# Antibody mutations at an acidic site on a Prevotella thioredoxin

A helical glutamate, held by backbone hydrogen bonds from three residues of the starting antibody, marked the binding site on the target, a thiol-disulfide isomerase or thioredoxin from an unclassified Prevotella. All structures and effects described here were computed predictions for the interface, not measurements.

Target sequence: MKTIRNIYALLLCLLMMGCSSINEDNDVVERIVVGDHVPSFSVGVVDHGAPATFSTSHLTGETVIVFFSTKCGDCKRELPELNDYYLRHKDDPGFQMVAISRAEGEELVAPFWEEYGLEIPYSAQTDRHVYDLFASSIIPRVYFVSAQGIVTRVLIENFEVGE

Starting antibody Fv: VH: DVKLVESGGGLVKLGGSLKLSCAASGFTFSRSFMSWVRQTPEKRLELVAVILRNGITTYYPDTVKGRFTISRDNAQNTLYLQMSSLKSEDTALYYCARRSVGDGFFIDYWGQGTTLTVSS VL: DVVMTQTPLSLPVSLGDQASISCRSSQSLVSILGINNLHWYLQKPGQSPKLLIYKASNRESGVPDRFSGSGSGTDFTLKISRVEAEDLGVYFCSQSLDLDITFGGGTKLEIK

This is the structural model for those sequences.
């Protein structure tokens, strides 16, 4: 009886340690850095109005993942230029690019894509679960991923005010 | 082949109104961001207004916000600038301008301009 | 507002000379992709402005290779390696960090 309870208490402490590690991760801004393997996820995307799927388990070439919000001033500045990057590279063998919203549904993302003339496949995520795999704060974020799933570049808005 | 032809400039009294037009050809007008830019008598260049593809998103600097309205007719390939409450500092040569393909941020083609003179 | 400062205001030259025009911005013009959103226009006498250089160093189609742009962040330069009569006019730099555009005050390239 006493030994069995101590085993369950130890197992419960291990589970609580896992929860504590999750809570401690909230203090880390950069959860994914250059050299890391890209987090595993699969999302629905809209590509020129048609449904498709993006998954990090099926990378075929250079892959670019963009995190954004349509209400973010820096994102409004950077998304058109990122779209130009997409248009220049979309026909490269195995190239993929996806823009994933942070807690912003299709009712906001779809009109924004149409008005800004954006062609990057987008995934309108109503929560921040996919974003949180990569970072705890700051958008826009751009992750370059190799066909082998290794993060090769991380670009964060470096336009700083006040030094 | 790109052509932007402004019209509708003239002499207007202080506080008056005027509408400028710009006829566009030689490119897919409905897919381009468009702007009005003015050149003052001192030869300074100033952005006046921006309009995105469908005409929903617009931008105005504070100097004209609330007085000027940019609009477009994609079926007629025409850009407009409705100006009201005109001030002497609005006297300028007004250019219709096409924004760059891809990002829409810089101007890659300018029309010939139409002159607005605001008199007291 | 991003303030654009051009120097010199007037640049007298002889044909065949090299010319150099400076443009400074009140804040960095670099994007997340490392692109400098600084552009150069030439307004010849009696004409509208024409795009010359975009994104700091890219020549627009039909622009001769004697024109080159360089610089990054806040400091930019336009060079003409050998001035020709057709190059005379007023040069403007411009920033386009977003939809809002501001222009430098202009540099008049003229014959001595």

Numbering is sequential along each chain. Antibody residues are labelled heavy-chain or light-chain, and all others belong to the target.

## 1. Light-chain Ser28 to Gly and Lys55 to Ser

In the starting design, light-chain Lys55 in CDR-L2 formed a salt bridge with target Asp84, while light-chain Ser28 in CDR-L1 had no stable contact. Predicted affinity was lower after the two mutations. Neither new residue engaged the target, and heavy-chain Asp103 lost its contact with Pro80. Removal of the charge pair was the likeliest cause.

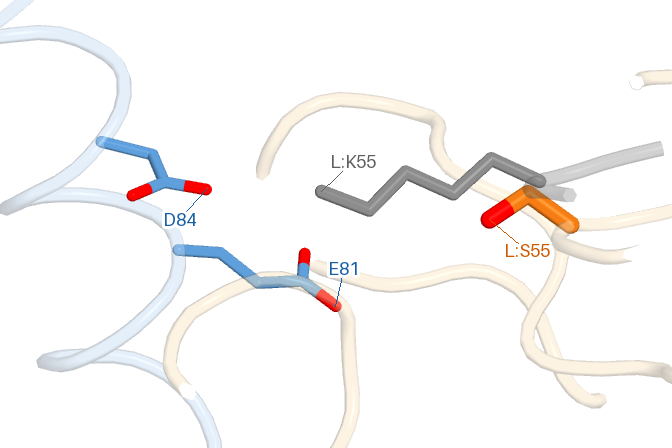
Light-chain Lys55 to Ser near Glu81 and Asp84, with the old side chain gray, the new one orange and target residues blue. In every panel, a dashed line is a polar contact in that particular model; the text goes by what most predictions agree on, which may be fewer bonds.

## 2. Light-chain Ser31 to Asn and Leu99 to Ala

Light-chain Ser31 in CDR-L1 hydrogen-bonded to Glu81, and light-chain Leu99 in CDR-L3 made no lasting contact. This pair gave lower predicted affinity than the start. The asparagine only grazed Glu78, Glu81 and Asn158, and other residues lost packing against Arg77, Pro80 and Glu81. Either mutation may have unsettled the surrounding loops.

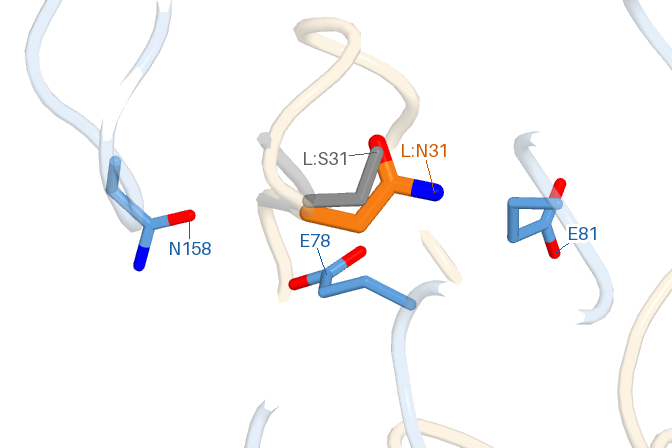
Light-chain Ser31 to Asn beside target Glu78, Glu81 and Asn158.

## 3. Light-chain Leu97 to Phe

Light-chain Leu97 in CDR-L3 scarcely reached Arg77. With phenylalanine, predicted affinity was higher, and this became the best design so far. The ring lay against Arg77. Aromatic rings pair well with arginine, which may have helped in this setting.

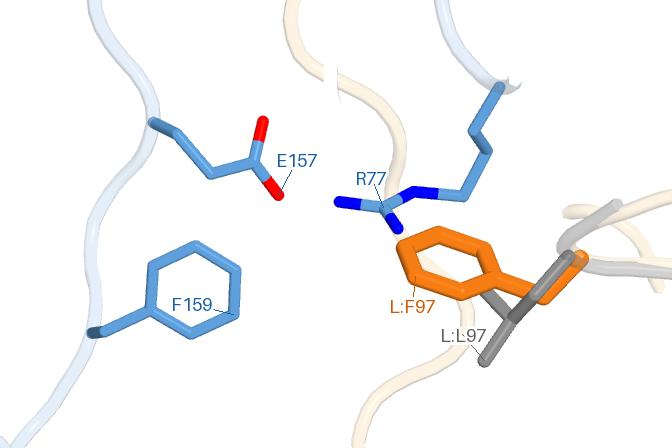
Light-chain Leu97 to Phe with target Arg77, Glu157 and Phe159.

## 4. Heavy-chain Asn54 to Thr and light-chain Ile32 to Met

In design 3, heavy-chain Asn54 in CDR-H2 only brushed Glu115. Light-chain Ile32 in CDR-L1 contacted Glu78, Leu155 and Ile156, with a backbone hydrogen bond to Glu78. Predicted affinity rose, and both mutations were carried forward.

The threonine packed against Glu115 and hydrogen-bonded to it through both backbone and side chain. The methionine kept the isoleucine's contacts and added Pro140, Val142 and Glu157, while heavy-chain Arg53 and Phe105 also gained contacts. A hydroxyl suits a carboxylate, and a flexible nonpolar chain suits a largely hydrophobic patch, so either mutation could have contributed.

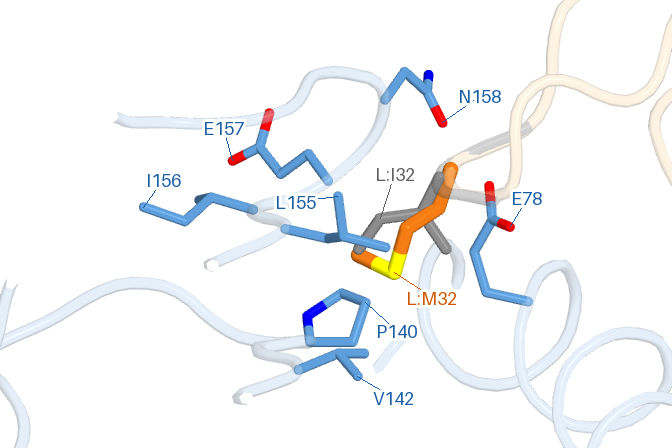
Light-chain Ile32 to Met among target Glu78, Pro140, Val142, Leu155, Ile156 and Glu157.

## 5. Heavy-chain Ile56 to Lys and light-chain Ser31 to Gly

Heavy-chain Ile56 in CDR-H2 hydrogen-bonded to Glu115 through its backbone, and light-chain Ser31 bonded to Glu81. Predicted affinity was about the same, so design 4 was retained. The lysine kept the backbone bond but formed no salt bridge. The glycine skimmed Glu78 and Glu81, and the latter also lost its bond to light-chain Asn37. The contacts did not explain why these losses were tolerated.

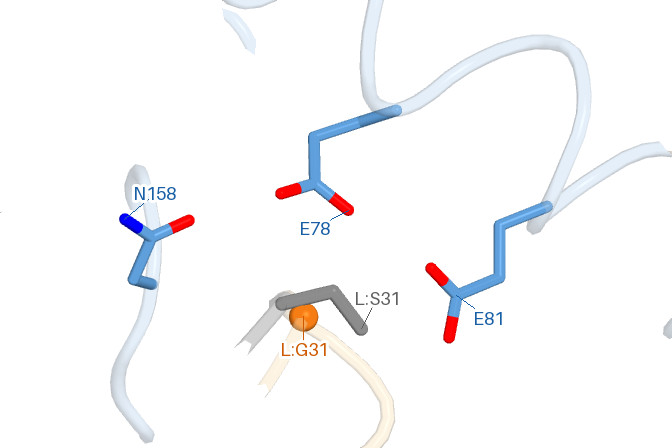
Light-chain Ser31 to Gly near target Glu78, Glu81 and Asn158.

## 6. Heavy-chain Arg53 to Tyr and light-chain Asp98 to Ile

Heavy-chain Arg53 in CDR-H2 hydrogen-bonded to the Glu114 backbone and rested against Glu115 and Gly117. Light-chain Asp98 in CDR-L3 contacted Arg77. Replacing both lowered predicted affinity. The tyrosine touched only Gly117, the isoleucine met Pro80 and Tyr116, and heavy-chain Thr57 lost a hydrogen bond to Glu115. Lost polar interactions, possibly including the aspartate's attraction to Arg77, may have outweighed gains elsewhere.

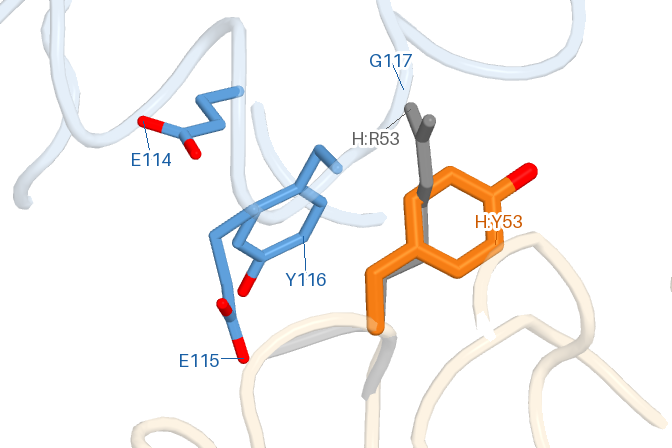
Heavy-chain Arg53 to Tyr beside target Glu114, Glu115, Tyr116 and Gly117.

## 7. Heavy-chain Gly102 to Ser

Heavy-chain Gly102 in CDR-H3 lay just within reach of Asp84. Serine left predicted affinity essentially unchanged and was not kept. It made only glancing contact with Pro80 and Asp84, probably too little to matter.

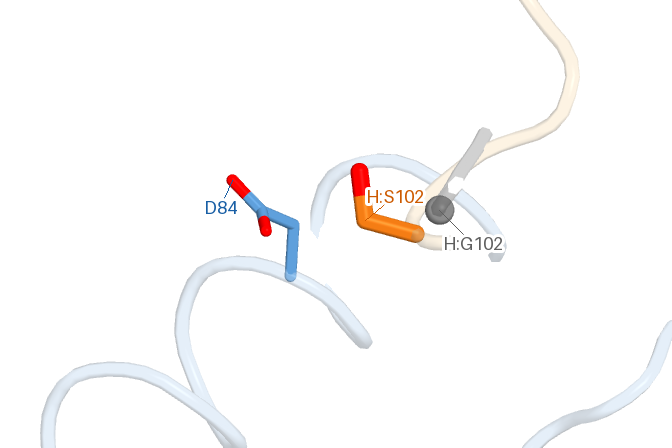
Heavy-chain Gly102 to Ser near target Asp84.

## 8. Heavy-chain Leu52 to Trp and Arg53 to Thr

Heavy-chain Leu52 in CDR-H2 sat against Glu115 and Tyr116, while heavy-chain Arg53 engaged Glu114, Glu115 and Gly117. Predicted affinity was far lower than for design 4. The antibody could not be placed reliably on the target, so its new contacts were unknown. The bulky tryptophan may have crowded the loop around Glu115, although its effect could not be separated from the loss of the arginine.

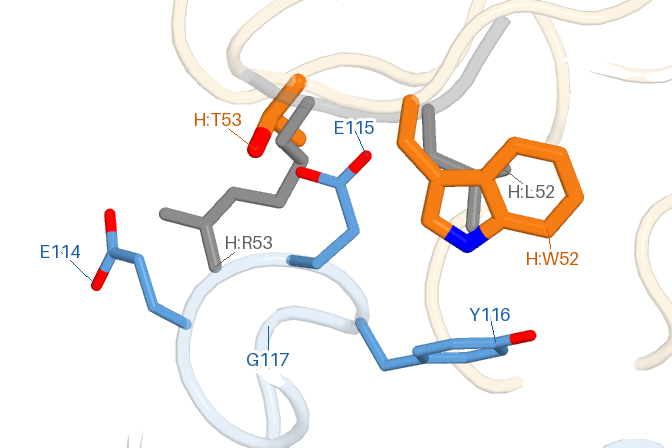
Heavy-chain Leu52 to Trp and Arg53 to Thr, superimposed on the earlier design's pose, with target Glu114 through Gly117.

## 9. Heavy-chain Asp103 to Gly and Phe105 to Gln

In CDR-H3, heavy-chain Asp103 touched Pro80 and lay near the similarly charged Glu81 and Asp84. Heavy-chain Phe105 packed against Arg77, Pro80 and Glu81. The mutations brought higher predicted affinity, making this the best design so far.

The glycine backbone hydrogen-bonded to Asp84, whereas the glutamine merely grazed Pro80. Relief of charge repulsion and the new bond plausibly outweighed the lost aromatic packing, though neither mutation was tested alone.

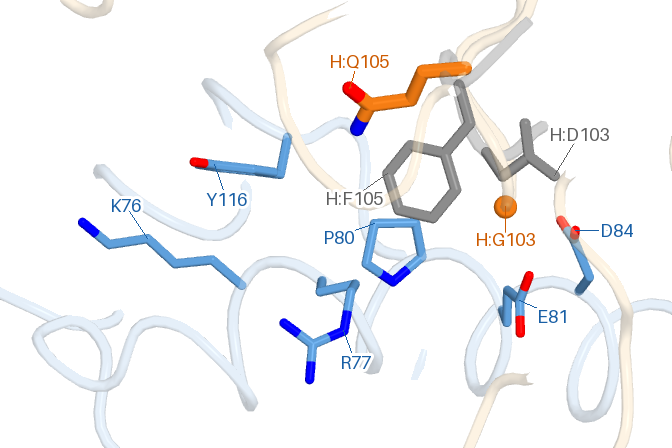
Heavy-chain Asp103 to Gly and Phe105 to Gln with target Arg77, Pro80, Glu81 and Asp84.

## 10. Heavy-chain Arg53 to Tyr and light-chain Asn37 to Tyr

Heavy-chain Arg53 now contacted Glu115 and Gly117, and light-chain Asn37 in CDR-L1 hydrogen-bonded to Glu81. Little changed in predicted affinity, and design 9 stood. The heavy-chain tyrosine covered Glu115, Tyr116 and Gly117, while the light-chain tyrosine kept the Glu81 bond and reached Arg77. Each appeared to fill its predecessor's role.

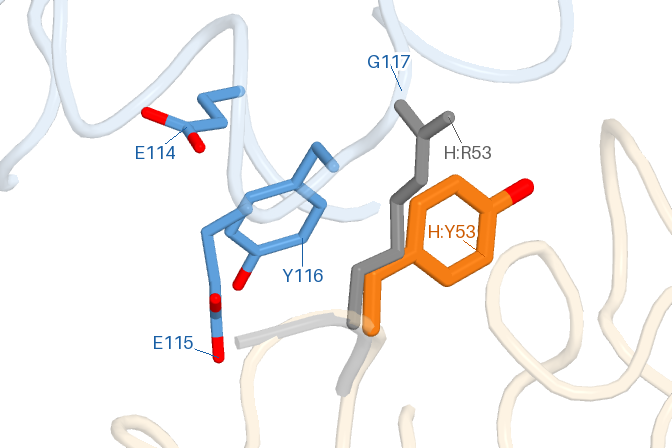
Heavy-chain Arg53 to Tyr alongside target Glu114 through Gly117.

## 11. Light-chain Leu33 to His and Ile35 to Tyr

In CDR-L1, light-chain Leu33 nestled against Glu81, Leu82 and Tyr85, and light-chain Ile35 touched Glu81. Predicted affinity fell. The histidine kept Glu81 and Leu82 but lost Tyr85, while the new tyrosine retained Glu81 and hydrogen-bonded to Arg88. A polar ring probably suited this hydrophobic spot less well than leucine, but either mutation could have been responsible.

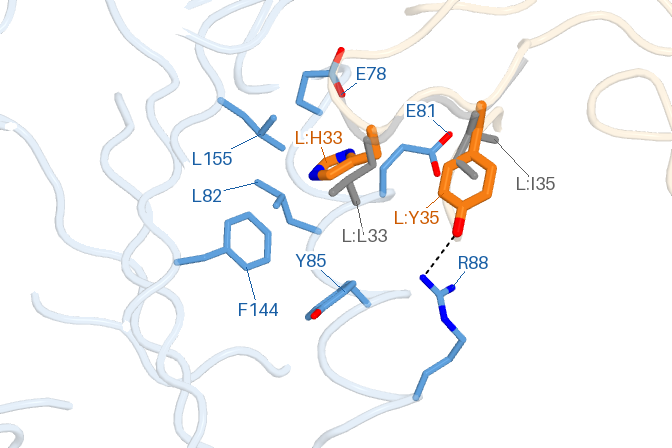
Light-chain Leu33 to His and Ile35 to Tyr with target Glu81, Leu82, Tyr85 and Arg88.

## 12. Light-chain Ser28 to Tyr and Phe97 to Ala

Light-chain Ser28 had no persistent contact, and light-chain Phe97 lay against Arg77. The result was similar to design 9 in predicted affinity and was not adopted. The tyrosine found no partner, and the alanine hardly reached Arg77. Glu81 gained a backbone hydrogen bond from heavy-chain Gly104 and a salt bridge with light-chain Lys55, which may have offset removal of the ring.

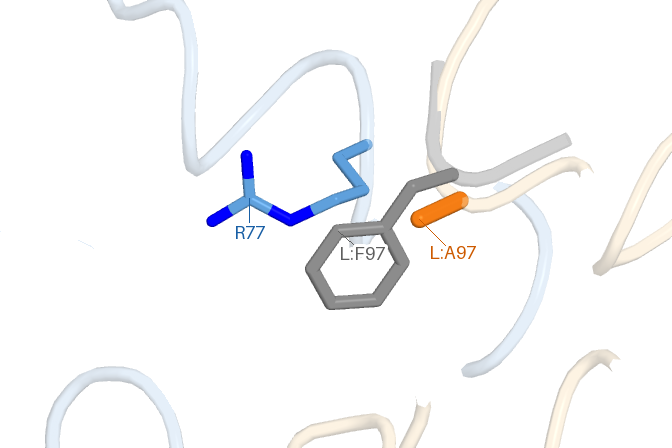
Light-chain Phe97 to Ala beside target Arg77.

## 13. Heavy-chain Thr54 to Glu

Heavy-chain Thr54 contacted Glu114 and Glu115, bonding to the latter through backbone and side chain. Predicted affinity held roughly level, and the threonine stayed. The new glutamate kept the backbone bond and packing with Glu115, but lost the side-chain bond and put negative charge near Glu114. This tolerance suggested that the hydroxyl was dispensable.

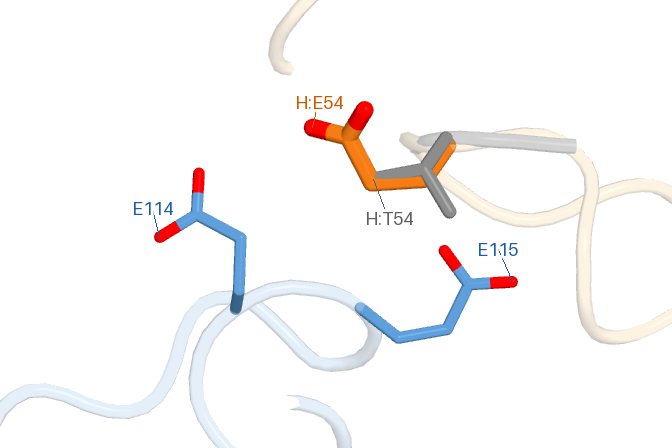
Heavy-chain Thr54 to Glu near target Glu114 and Glu115.

## 14. Light-chain Ser31 to His and Asn37 to His

Light-chain Ser31 and Asn37 both hydrogen-bonded to Glu81. The two histidines made no appreciable difference to predicted affinity and were dropped. Light-chain His31 bonded to Glu78 and packed against it and Glu81, while light-chain His37 only brushed Glu81. These contacts, with a new salt bridge from light-chain Lys55 to Glu81, may have balanced the lost bonds.

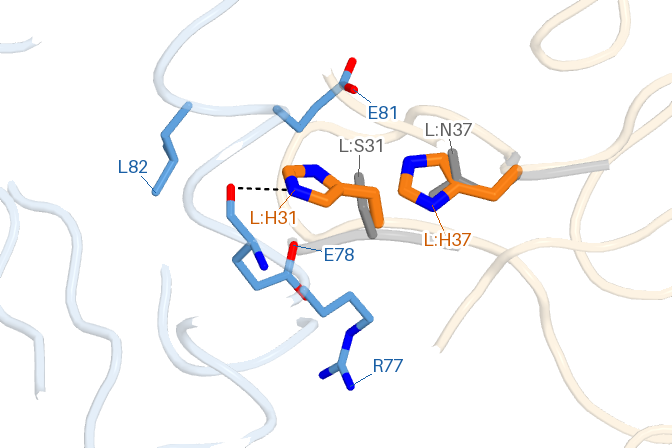
Light-chain Ser31 to His and Asn37 to His with target Arg77, Glu78, Glu81 and Leu82.

## 15. Heavy-chain Gly55 to Leu and Ile56 to Leu

In CDR-H2, heavy-chain Gly55 grazed Glu115, and heavy-chain Ile56 made a backbone hydrogen bond to it. Predicted affinity remained comparable, and neither mutation was kept. Heavy-chain Leu55 had no stable contact, and heavy-chain Leu56 touched Glu115 only lightly. The loop's remaining bonds to Glu115 may have sufficed.

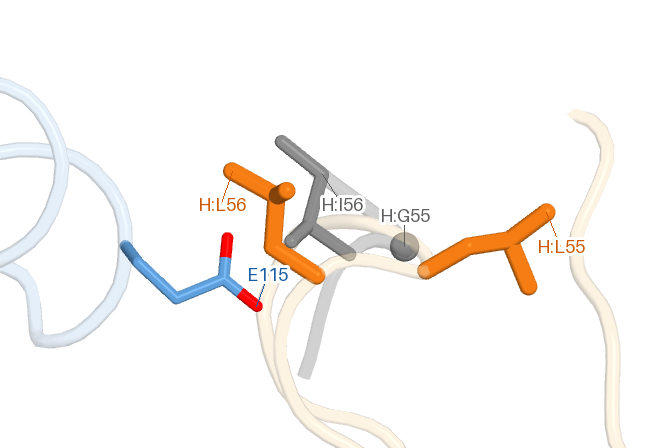
Heavy-chain Gly55 to Leu and Ile56 to Leu near target Glu115.

## The final design and what the target favors

Design 9 was the best overall, with a confidently modelled interface and far higher predicted affinity than the start. It carried heavy-chain Asn54 to Thr, Asp103 to Gly and Phe105 to Gln, together with light-chain Ile32 to Met and Leu97 to Phe.

Final antibody Fv: VH: DVKLVESGGGLVKLGGSLKLSCAASGFTFSRSFMSWVRQTPEKRLELVAVILRTGITTYYPDTVKGRFTISRDNAQNTLYLQMSSLKSEDTALYYCARRSVGGGQFIDYWGQGTTLTVSS VL: DVVMTQTPLSLPVSLGDQASISCRSSQSLVSMLGINNLHWYLQKPGQSPKLLIYKASNRESGVPDRFSGSGSGTDFTLKISRVEAEDLGVYFCSQSFDLDITFGGGTKLEIK

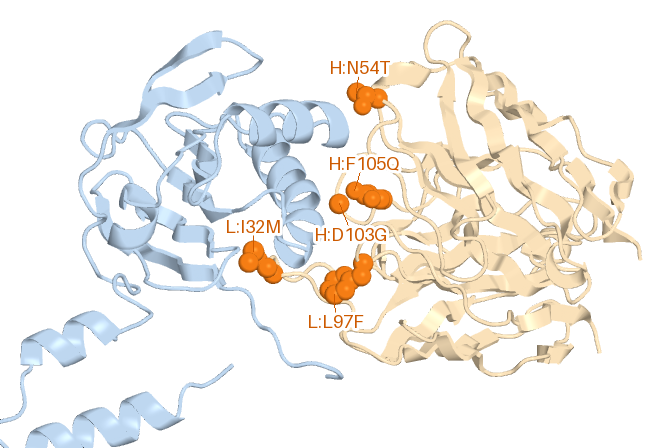
The final complex, with the target pale blue, the antibody pale orange and side chains that differ from the start as orange spheres.

The predictions favored a CDR-H2 loop that held Glu115 through the backbones of heavy-chain residues 54, 56 and 57, with heavy-chain Phe33 and Leu52 against Tyr116. They also favored nonpolar side chains in CDR-L1: light-chain Met32 against Pro140, Val142, Leu155 and Ile156, and light-chain Leu33 against Leu82 and Tyr85. Near the acidic Glu81 and Asp84, the preferred designs had a positive charge at light-chain position 55 and a small, neutral residue at heavy-chain position 103. An aromatic ring at light-chain position 97 improved on leucine but was not indispensable.

Changes to avoid, each inferred from paired mutations, were a bulky residue at heavy-chain position 52, an acid at heavy-chain position 103, a polar residue at light-chain position 33 and loss of the Asp84 salt bridge. Extra contacts alone did not reliably raise predicted affinity.